# Fitting a minibinder to phosphopantetheine adenylyltransferase

This site on phosphopantetheine adenylyltransferase from Fusobacteriaceae combines two kinds of chemistry. One helix exposes hydrophobic side chains among acidic ones, while nearby loops present amides, hydroxyls and positive charges. A binder must cover the nonpolar surface without stranding the polar groups.

Target sequence: MKKAIYSGSFDPITKGHVDIIRRAAKISDKLVVAVLNNINKKYMFTLDERVDMVKESFKGCANIEVRSFDGLLVNFMKDNDIDLIFRGIRAVSDYEYELAMAYANYEISNEEVETVFLPARKEFMYLSSSVVRDIAINGGNLKFYLENYVEKKVIDKVSRIEQ

Starting 93-residue minibinder: HNVKADDSDEKIEAEAKKAAKEYFIKNGFLSLAKNEILLEIIGNIANRLFKKIQGLLPLEVVVEFLIKFILAGSRDDIKDFFEGGQWPDYLKQ

Computed backbone of the complex, before any changes:
Amino acid sequence: MKKAIYSGSFDPITKGHVDIIRRAAKISDKLVVAVLNNINKKYMFTLDERVDMVKESFKGCANIEVRSFDGLLVNFMKDNDIDLIFRGIRAVSDYEYELAMAYANYEISNEEVETVFLPARKEFMYLSSSVVRDIAINGGNLKFYLENYVEKKVIDKVSRIEQ
Amino acid sequence: HNVKADDSDEKIEAEAKKAAKEYFIKNGFLSLAKNEILLEIIGNIANRLFKKIQGLLPLEVVVEFLIKFILAGSRDDIKDFFEGGQWPDYLKQ
């Protein structure tokens, strides 16, 4: 059984994430979508809100399990018998960060953890959660970047900030 | 011995590699502390981030959080934290 993981902050989850995760799930027996929580970083959404939006995005996908974790990705993977990481890659500038992460995980797992990169589709090449947050704060249209449920959550969150 | 954002790339990278190695040793990641290729990559990233934030956080803090995000598996948190200024108030000067 090929069990894999896709980890991210998902603040919020975008159509770019959904695309990569569904493609990874098609070539896995089981895919864990792991919502990470870094206590030293500010997020627009709470961990529970981010987990909720991720779960809704994959409602009906039988081989996707949504989890959350903090701390080392490799420790979470070991505790859950996962040896394969999927990552989406958009631009050459992302590669340096991705190489550091892949190399570190490979080393501290005693060479047991492998990372597979999936290229972003053309329409999502410049899409990130930070771009979505910027568009939302400036009152832009989110329809092309977010699934409906997530779009509603972002609009509601921004309306509360603007009070 | 405080490193400044207008110091040379060579000085900043060397100090970042040293800070990364010390972090790995202190936190029990001895294999990473011996990995010169990884230390070089971290040094290069840390130099770029340190200069981008104009030295607003000490270099060793930049390295510490960079490593934490790398090991947590979040590229987006690295960019949000350093480029977006999304760090908690207790780190502000």
């Amino acid at each position: 059984m090929k069990k894999a993981i896709y980890s991210g902050s998902f603040d919020p989850i975008t159509k770019g994430h959904v695309d990569i995760i569904r493609r990874a799930a098609k070539i896995s027996d089981k895919l864990v979508v792991a919502v990470l929580n870094n206590i030293n970083k500010k997020y627009m959404f709470t961990l529970d809100e981010r987990v909720d939006m991720v779960k809704e995005s994959f409602k009906g996908c039988a081989n996707i399990e949504v989890r959350s974790f903090d701390g080392l990705l490799v420790n979470f993977m070991k505790d859950n018998d996962i040896d394969l990481i999927f990552r989406g890659i958009r631009a050459v500038s992302d590669y340096e960060y991705e190489l550091a992460m892949a190399y570190a995980n490979y080393e501290i797992s005693n060479e047991e953890v492998e990372t597979v990169f999936l290229p972003a589709r053309k329409e999502f090449m410049y899409l990130s959660s930070s771009v979505v947050r910027d568009i939302a704060i400036n009152g832009g249209n989110l329809k092309f970047y977010l699934e409906n449920y997530v779009e509603k959550k972002v609009i509601d969150k921004v309306s509360r900030i603007e009070q | 011995h405080n490193v400044k954002a207008d110091d040379s790339d060579e000085k900043i990278e060397a100090e970042a590699k040293k800070a990364a190695k010390e972090y790995f040793i202190k936190n029990g990641f001895l294999s990473l502390a011996k990995n010169e290729i990884l230390l070089e990559i971290i040094g290069n990233i840390a130099n770029r981030l340190f200069k981008k934030i104009q030295g607003l956080l000490p270099l060793e803090v930049v390295v510490e959080f960079l490593i934490k995000f790398i090991l947590a598996g979040s590229r987006d948190d690295i960019k949000d934290f350093f480029e977006g200024g999304q760090w908690p108030d207790y780190l502000k000067q």

All structures and changes in binding described here are computed predictions, not measurements. Each candidate is made from, and compared with, the working design, meaning the best so far.

## The target helix and neighbouring loops

The first candidate combines K68H in binder helix 4 with I78L in helix 5, and the modelled interaction gets much weaker. Lys68 has no steady partner, whereas Ile78 rests against target Tyr97. Leucine's different branching may spoil that fit, but no reliable pose emerges to confirm it.

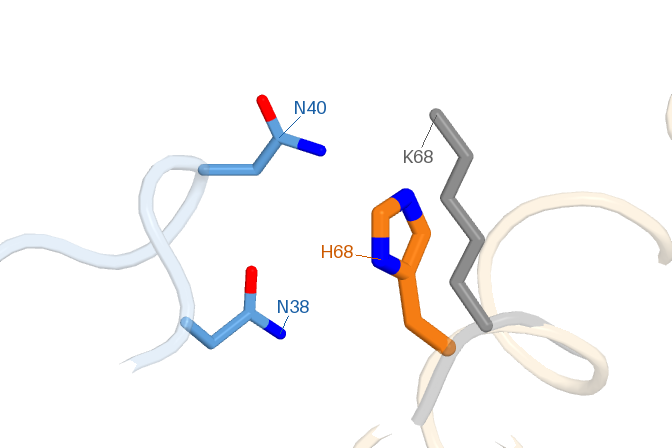
K68H near target Asn38 and Asn40, with the old side chain gray, the new one orange and target residues blue. The close-ups each come from a single predicted structure, whose polar contacts are dashed; the discussion ignores those that don't recur across predictions.

Pairing I41Y in helix 3 with F81L in helix 5 also greatly weakens the modelled interaction. Ile41 covers target Leu99 and Ala100; tyrosine trades Ala100 for Tyr103, perhaps because its ring cannot sit as close. Leu81 loses the phenylalanine's faint contact with target Asn40 and Lys41.

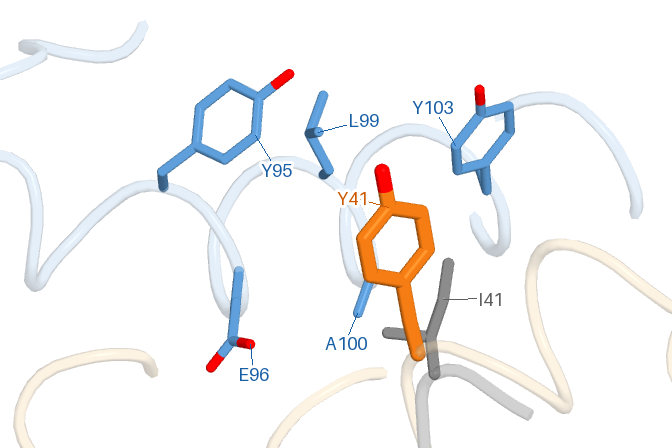
I41Y beside target Leu99, Ala100 and Tyr103.

With N35V in a binder loop and F69L in helix 4, the modelled interaction is essentially unchanged. Valine replaces a hydrogen bond to target Glu107 with packing, and Leu69 loosens its hold on target Asn38. A new hydrogen bond from binder Glu83 to target Tyr97 may help compensate. Neither edit is kept.

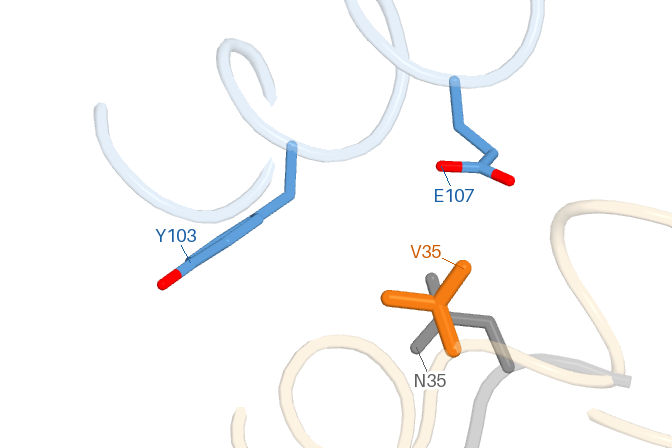
N35V beside target Tyr103 and Glu107.

F69L with D77N in helix 5 makes the modelled interaction much weaker. Asp77 forms a salt bridge with target Lys41 and hydrogen bonds with Ser9 and Tyr43. Neutral asparagine keeps none, and binder Leu69 shifts to target Tyr97. Since F69L is tolerated in the previous pairing, the lost carboxylate is the likelier cause.

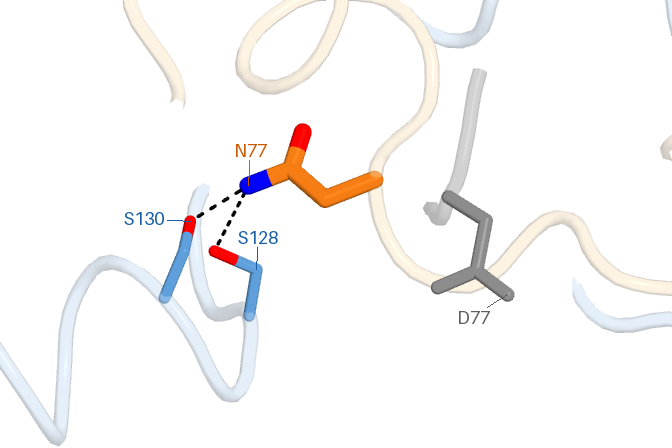
D77N near target Ser128 and Ser130, with the old binder laid onto the new pose.

S31V in helix 2 comes with A72Q in helix 4, and the modelled interaction gets stronger. Both original residues only graze the target. Val31 now packs against target Glu107 and Ile108, while Gln72 reaches target Leu36 and hydrogen bonds with Asn38 and the Asn37 backbone. Added nonpolar surface and a long amide side chain may both help. This candidate becomes the working design.

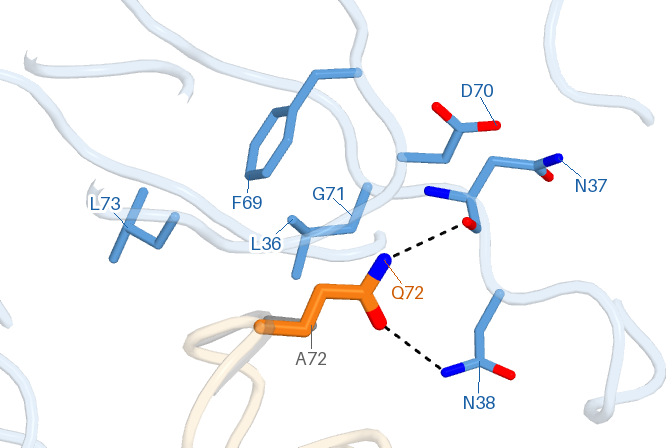
A72Q beside target Leu36, Asn37 and Asn38.

## The alanine patch and the asparagine loop

The edits I41V and I70F weaken the modelled interaction. Binder Ile41 lies against target Leu99, Ala100 and Tyr103, but the shorter valine hardly reaches that helix. In helix 4, Phe70 retains target Ala100 and Met101 and adds Tyr97, so an extra contact does not ensure a net gain.

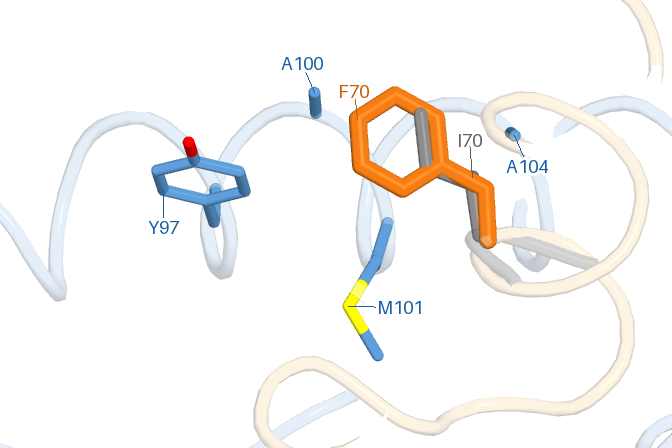
I70F beside target Tyr97, Ala100 and Met101.

A much weaker modelled interaction follows V31A with L38G in helix 3, and the binder cannot be placed reliably. In the working design, Leu38 covers target Ala100 and Ala104, while Val31 meets Glu107 and Ile108. Both edits remove nonpolar surface, and glycine may also destabilize the helix.

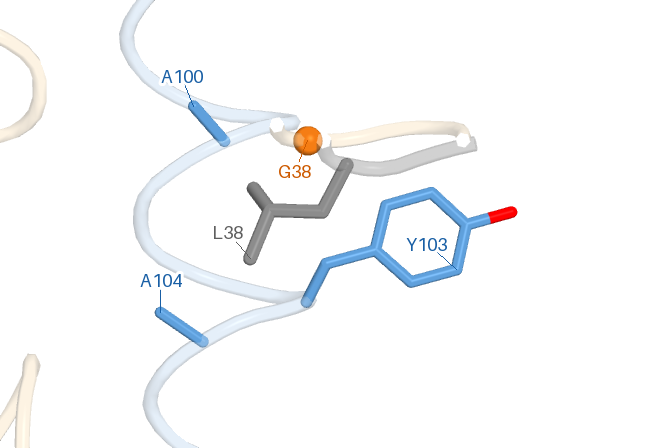
L38G laid onto the earlier pose, near target Ala100, Tyr103 and Ala104.

Combining Q72L and I78G sharply weakens the modelled interaction. Binder Leu72 touches target Asn38 but cannot reproduce glutamine's hydrogen bonds, and Gly78 has no side chain to lay against target Tyr97. Binder Phe65 and Phe69 also lose their loop contacts, suggesting a wider disturbance.

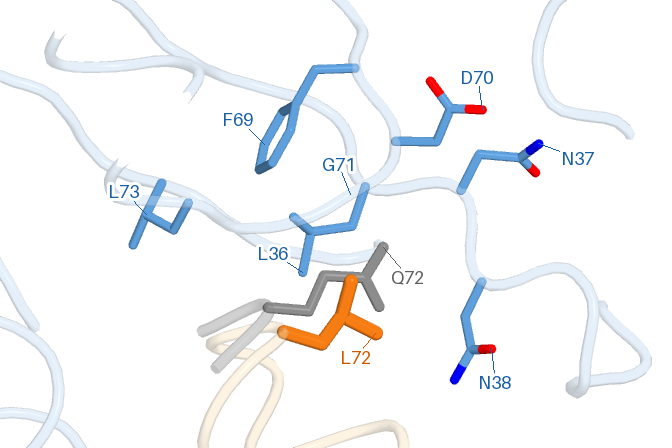
Q72L beside target Leu36, Asn37 and Asn38.

V31Y with I70V leaves the modelled interaction far weaker, with no dependable pose. Tyrosine may be too bulky beside target Glu107 and Ile108, or valine too short to cover target Ala100 and Met101. This pair does not separate those possibilities.

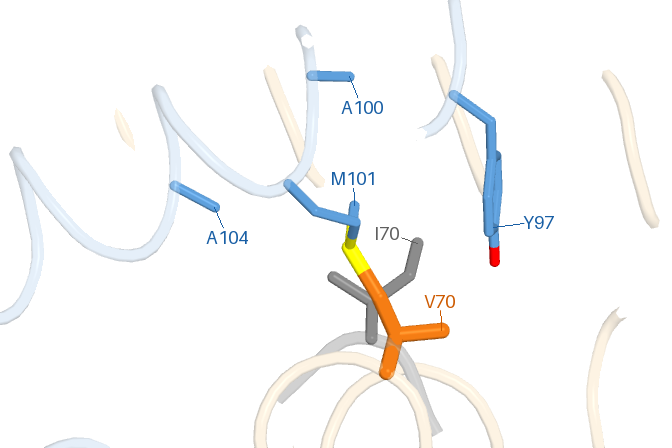
I70V near target Tyr97, Ala100 and Met101.

Together, F69M and Q72W make the modelled interaction much weaker. Tryptophan abandons glutamine's partners for target Gly71 and Leu72, and Met69 moves from target Asn38 to Tyr97. Binder Leu71 loses its backbone hydrogen bond with target Leu73, which suggests that helix 4 is displaced.

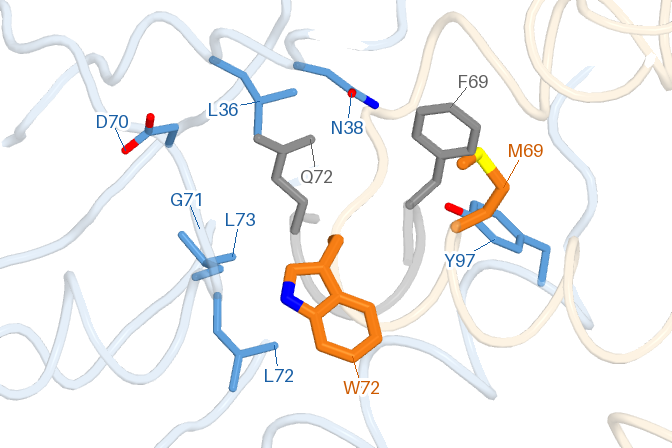
Q72W and F69M with target Asn38, Gly71, Leu72 and Tyr97.

## Charged edges and the nonpolar centre

The modelled interaction gets weaker with R48H in helix 3 and D80I in helix 5. Arg48 forms a salt bridge with target Glu96, and Asp80 with target Lys41 and Arg133. Mostly neutral histidine and nonpolar isoleucine only brush those partners, so lost charge pairing is a plausible cause.

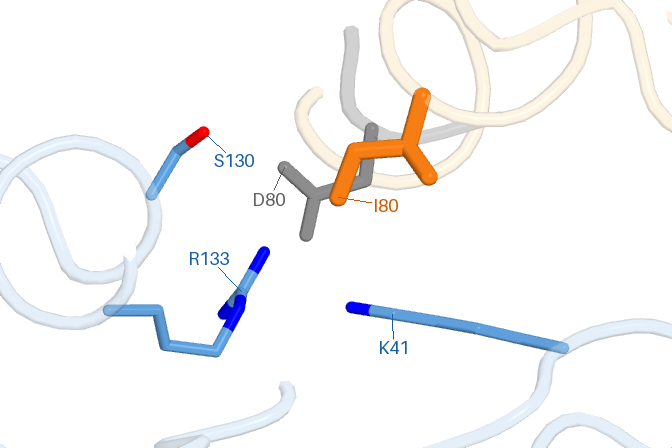
D80I near target Lys41, Ser130 and Arg133.

L32Y in helix 2, together with I70E, greatly weakens the modelled interaction and leaves the pose uncertain. Leu32 fits against target Ala104, Glu107 and Ile108, where tyrosine may be crowded. Glu70 would bring a charge against nonpolar target Ala100 and Met101, probably at the cost of shedding water.

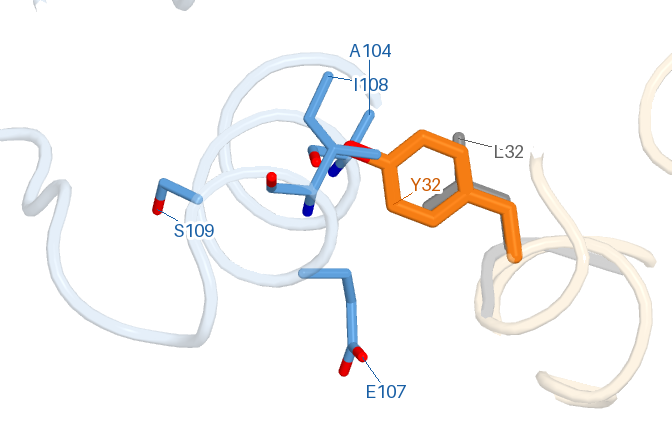
L32Y laid onto the earlier pose, near target Ala104, Glu107 and Ile108.

For L38E with E83D in helix 5, the modelled interaction is again much weaker, and no trustworthy arrangement emerges. Binder Glu83 only skims target Tyr97. Suspicion therefore falls on replacing Leu38, since target Ala100 and Ala104 offer a carboxylate no polar side chain to pair with.

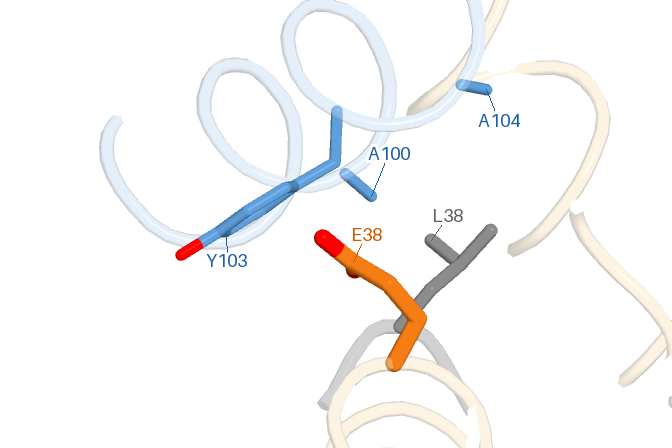
L38E laid onto the earlier pose, near target Ala100, Tyr103 and Ala104.

The loop edit S74A, joined by D80W, weakens the modelled interaction. Position 74 makes only marginal contact before and after. Trp80 still lies against target Lys41 but forfeits the salt bridges to Lys41 and Arg133. As with isoleucine here, nonpolar bulk appears a poor substitute for charge.

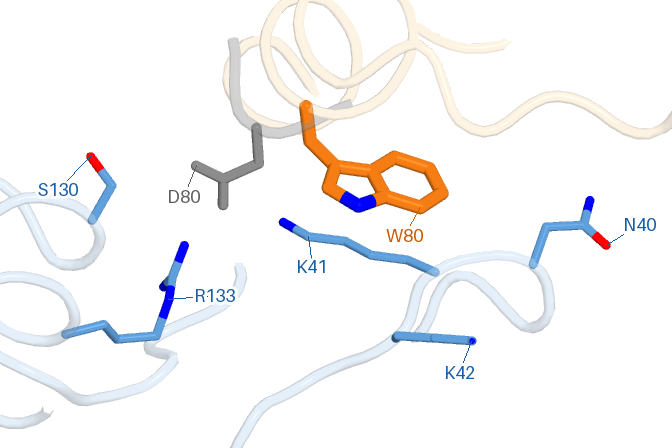
D80W near target Lys41 and Arg133.

I41V with the loop edit G73E gives a weaker modelled interaction. Val41 meets target Glu96 and Ala100 but loses Leu99 and Tyr103. Glu73 gains packing with target Leu73, Ile85 and Met101 and a hydrogen bond to Asn105, yet glycine's backbone bond to target Ser7 disappears. Placing a charge among nonpolar groups may offset the gains.

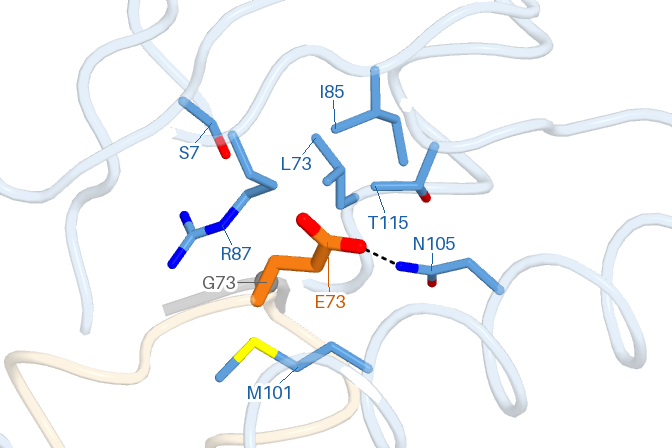
G73E among target Ser7, Leu73, Ile85, Met101 and Asn105.

## Around target Tyr103 and the rim

With N35H and the helix 5 edit G84N, the modelled interaction gets stronger. Histidine exchanges asparagine's hydrogen bond to target Glu107 for packing against both Tyr103 and Glu107. Its ring may span a surface that valine could not. Asn84 lightly touches target Ser130 and Arg133, where glycine has no steady contact, and may also contribute. Both edits enter the working design.

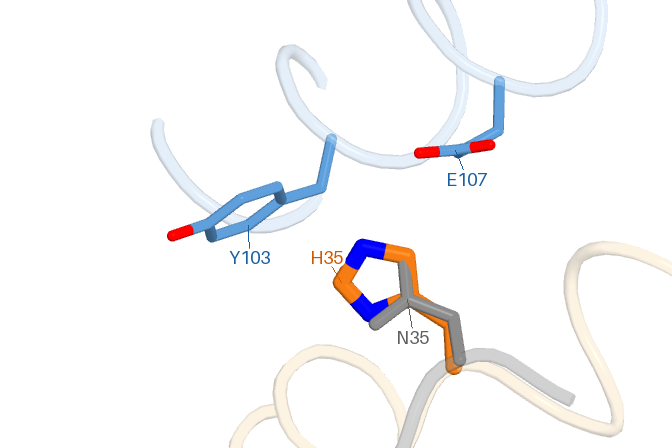
N35H beside target Tyr103 and Glu107.

E40K in helix 3 and P88K in a loop leave the modelled interaction about the same. Binder position 40 has no steady partner either way, and Lys88 gives up proline's contact with target Asn40. Hydrogen bonds to target Ser7 and Tyr43 also lapse, so the contacts do not explain the tolerance. The working design stays.

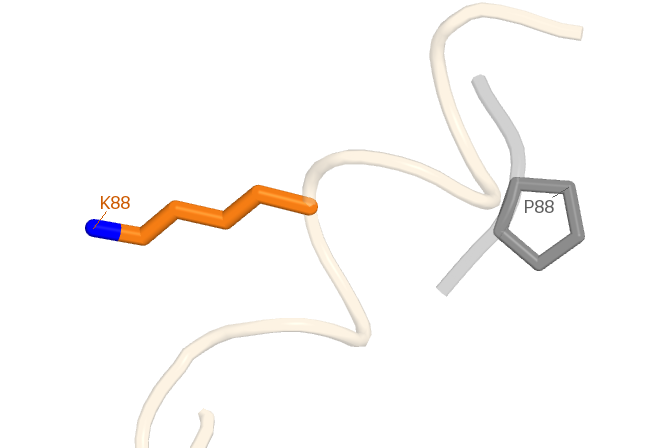
P88K, with the old binder laid onto the new pose and no target residue close enough to draw.

The modelled interaction holds roughly level with I37E in helix 3 and P58S in a loop. Glu37 packs against target Tyr103 as isoleucine does, possibly using its methylene groups while its charge stays in water. Position 58 makes no steady contact in either form. These edits are not carried forward.

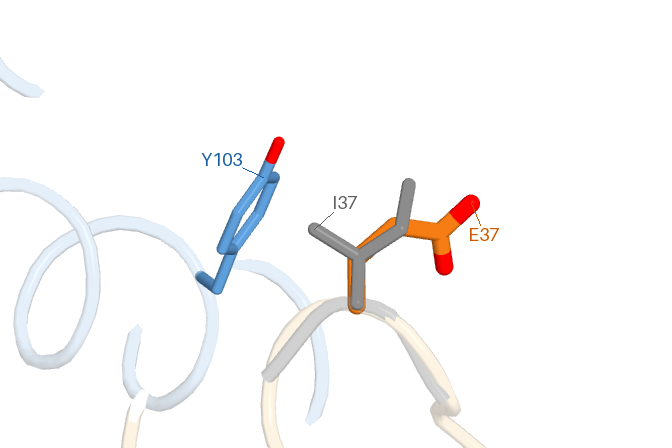
I37E beside target Tyr103.

## The interface as a whole

The best design carries S31V, N35H, A72Q and G84N. Its modelled interaction is stronger than the starting design's, and its interface is predicted with confidence.

Final sequence: HNVKADDSDEKIEAEAKKAAKEYFIKNGFLVLAKHEILLEIIGNIANRLFKKIQGLLPLEVVVEFLIKFILQGSRDDIKDFFENGQWPDYLKQ

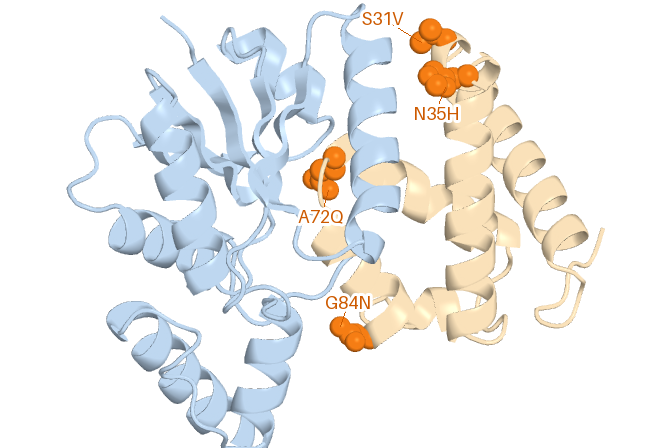
The final complex, with the target pale blue, the binder pale orange and side chains that differ from the start as orange spheres.

Because edits come in pairs, preferences at single positions remain inferences. Along the target helix from Tyr97 to Ile108, the predictions favor closely fitted aliphatic side chains: binder Val31, Leu32, Leu38, Ile41, Ile70 and Ile78, with the His35 ring at the edge.

For the polar surface, they favor binder Gln72 bonding to target Asn37 and Asn38, and Gly73 beside target Ser7. They also favor matched charges: binder Asp77 and Asp80 facing target Lys41, Asp80 also reaching Arg133, and binder Arg48 facing target Glu96. Binder Arg75 and Lys79 add salt bridges but are untested.

Binder positions 37, 40, 58 and 88 appear tolerant. The predictions argue against shortening the central aliphatic side chains, replacing them with aromatic rings or charges, and trading the amide at 72 or the carboxylate at 80 for nonpolar bulk.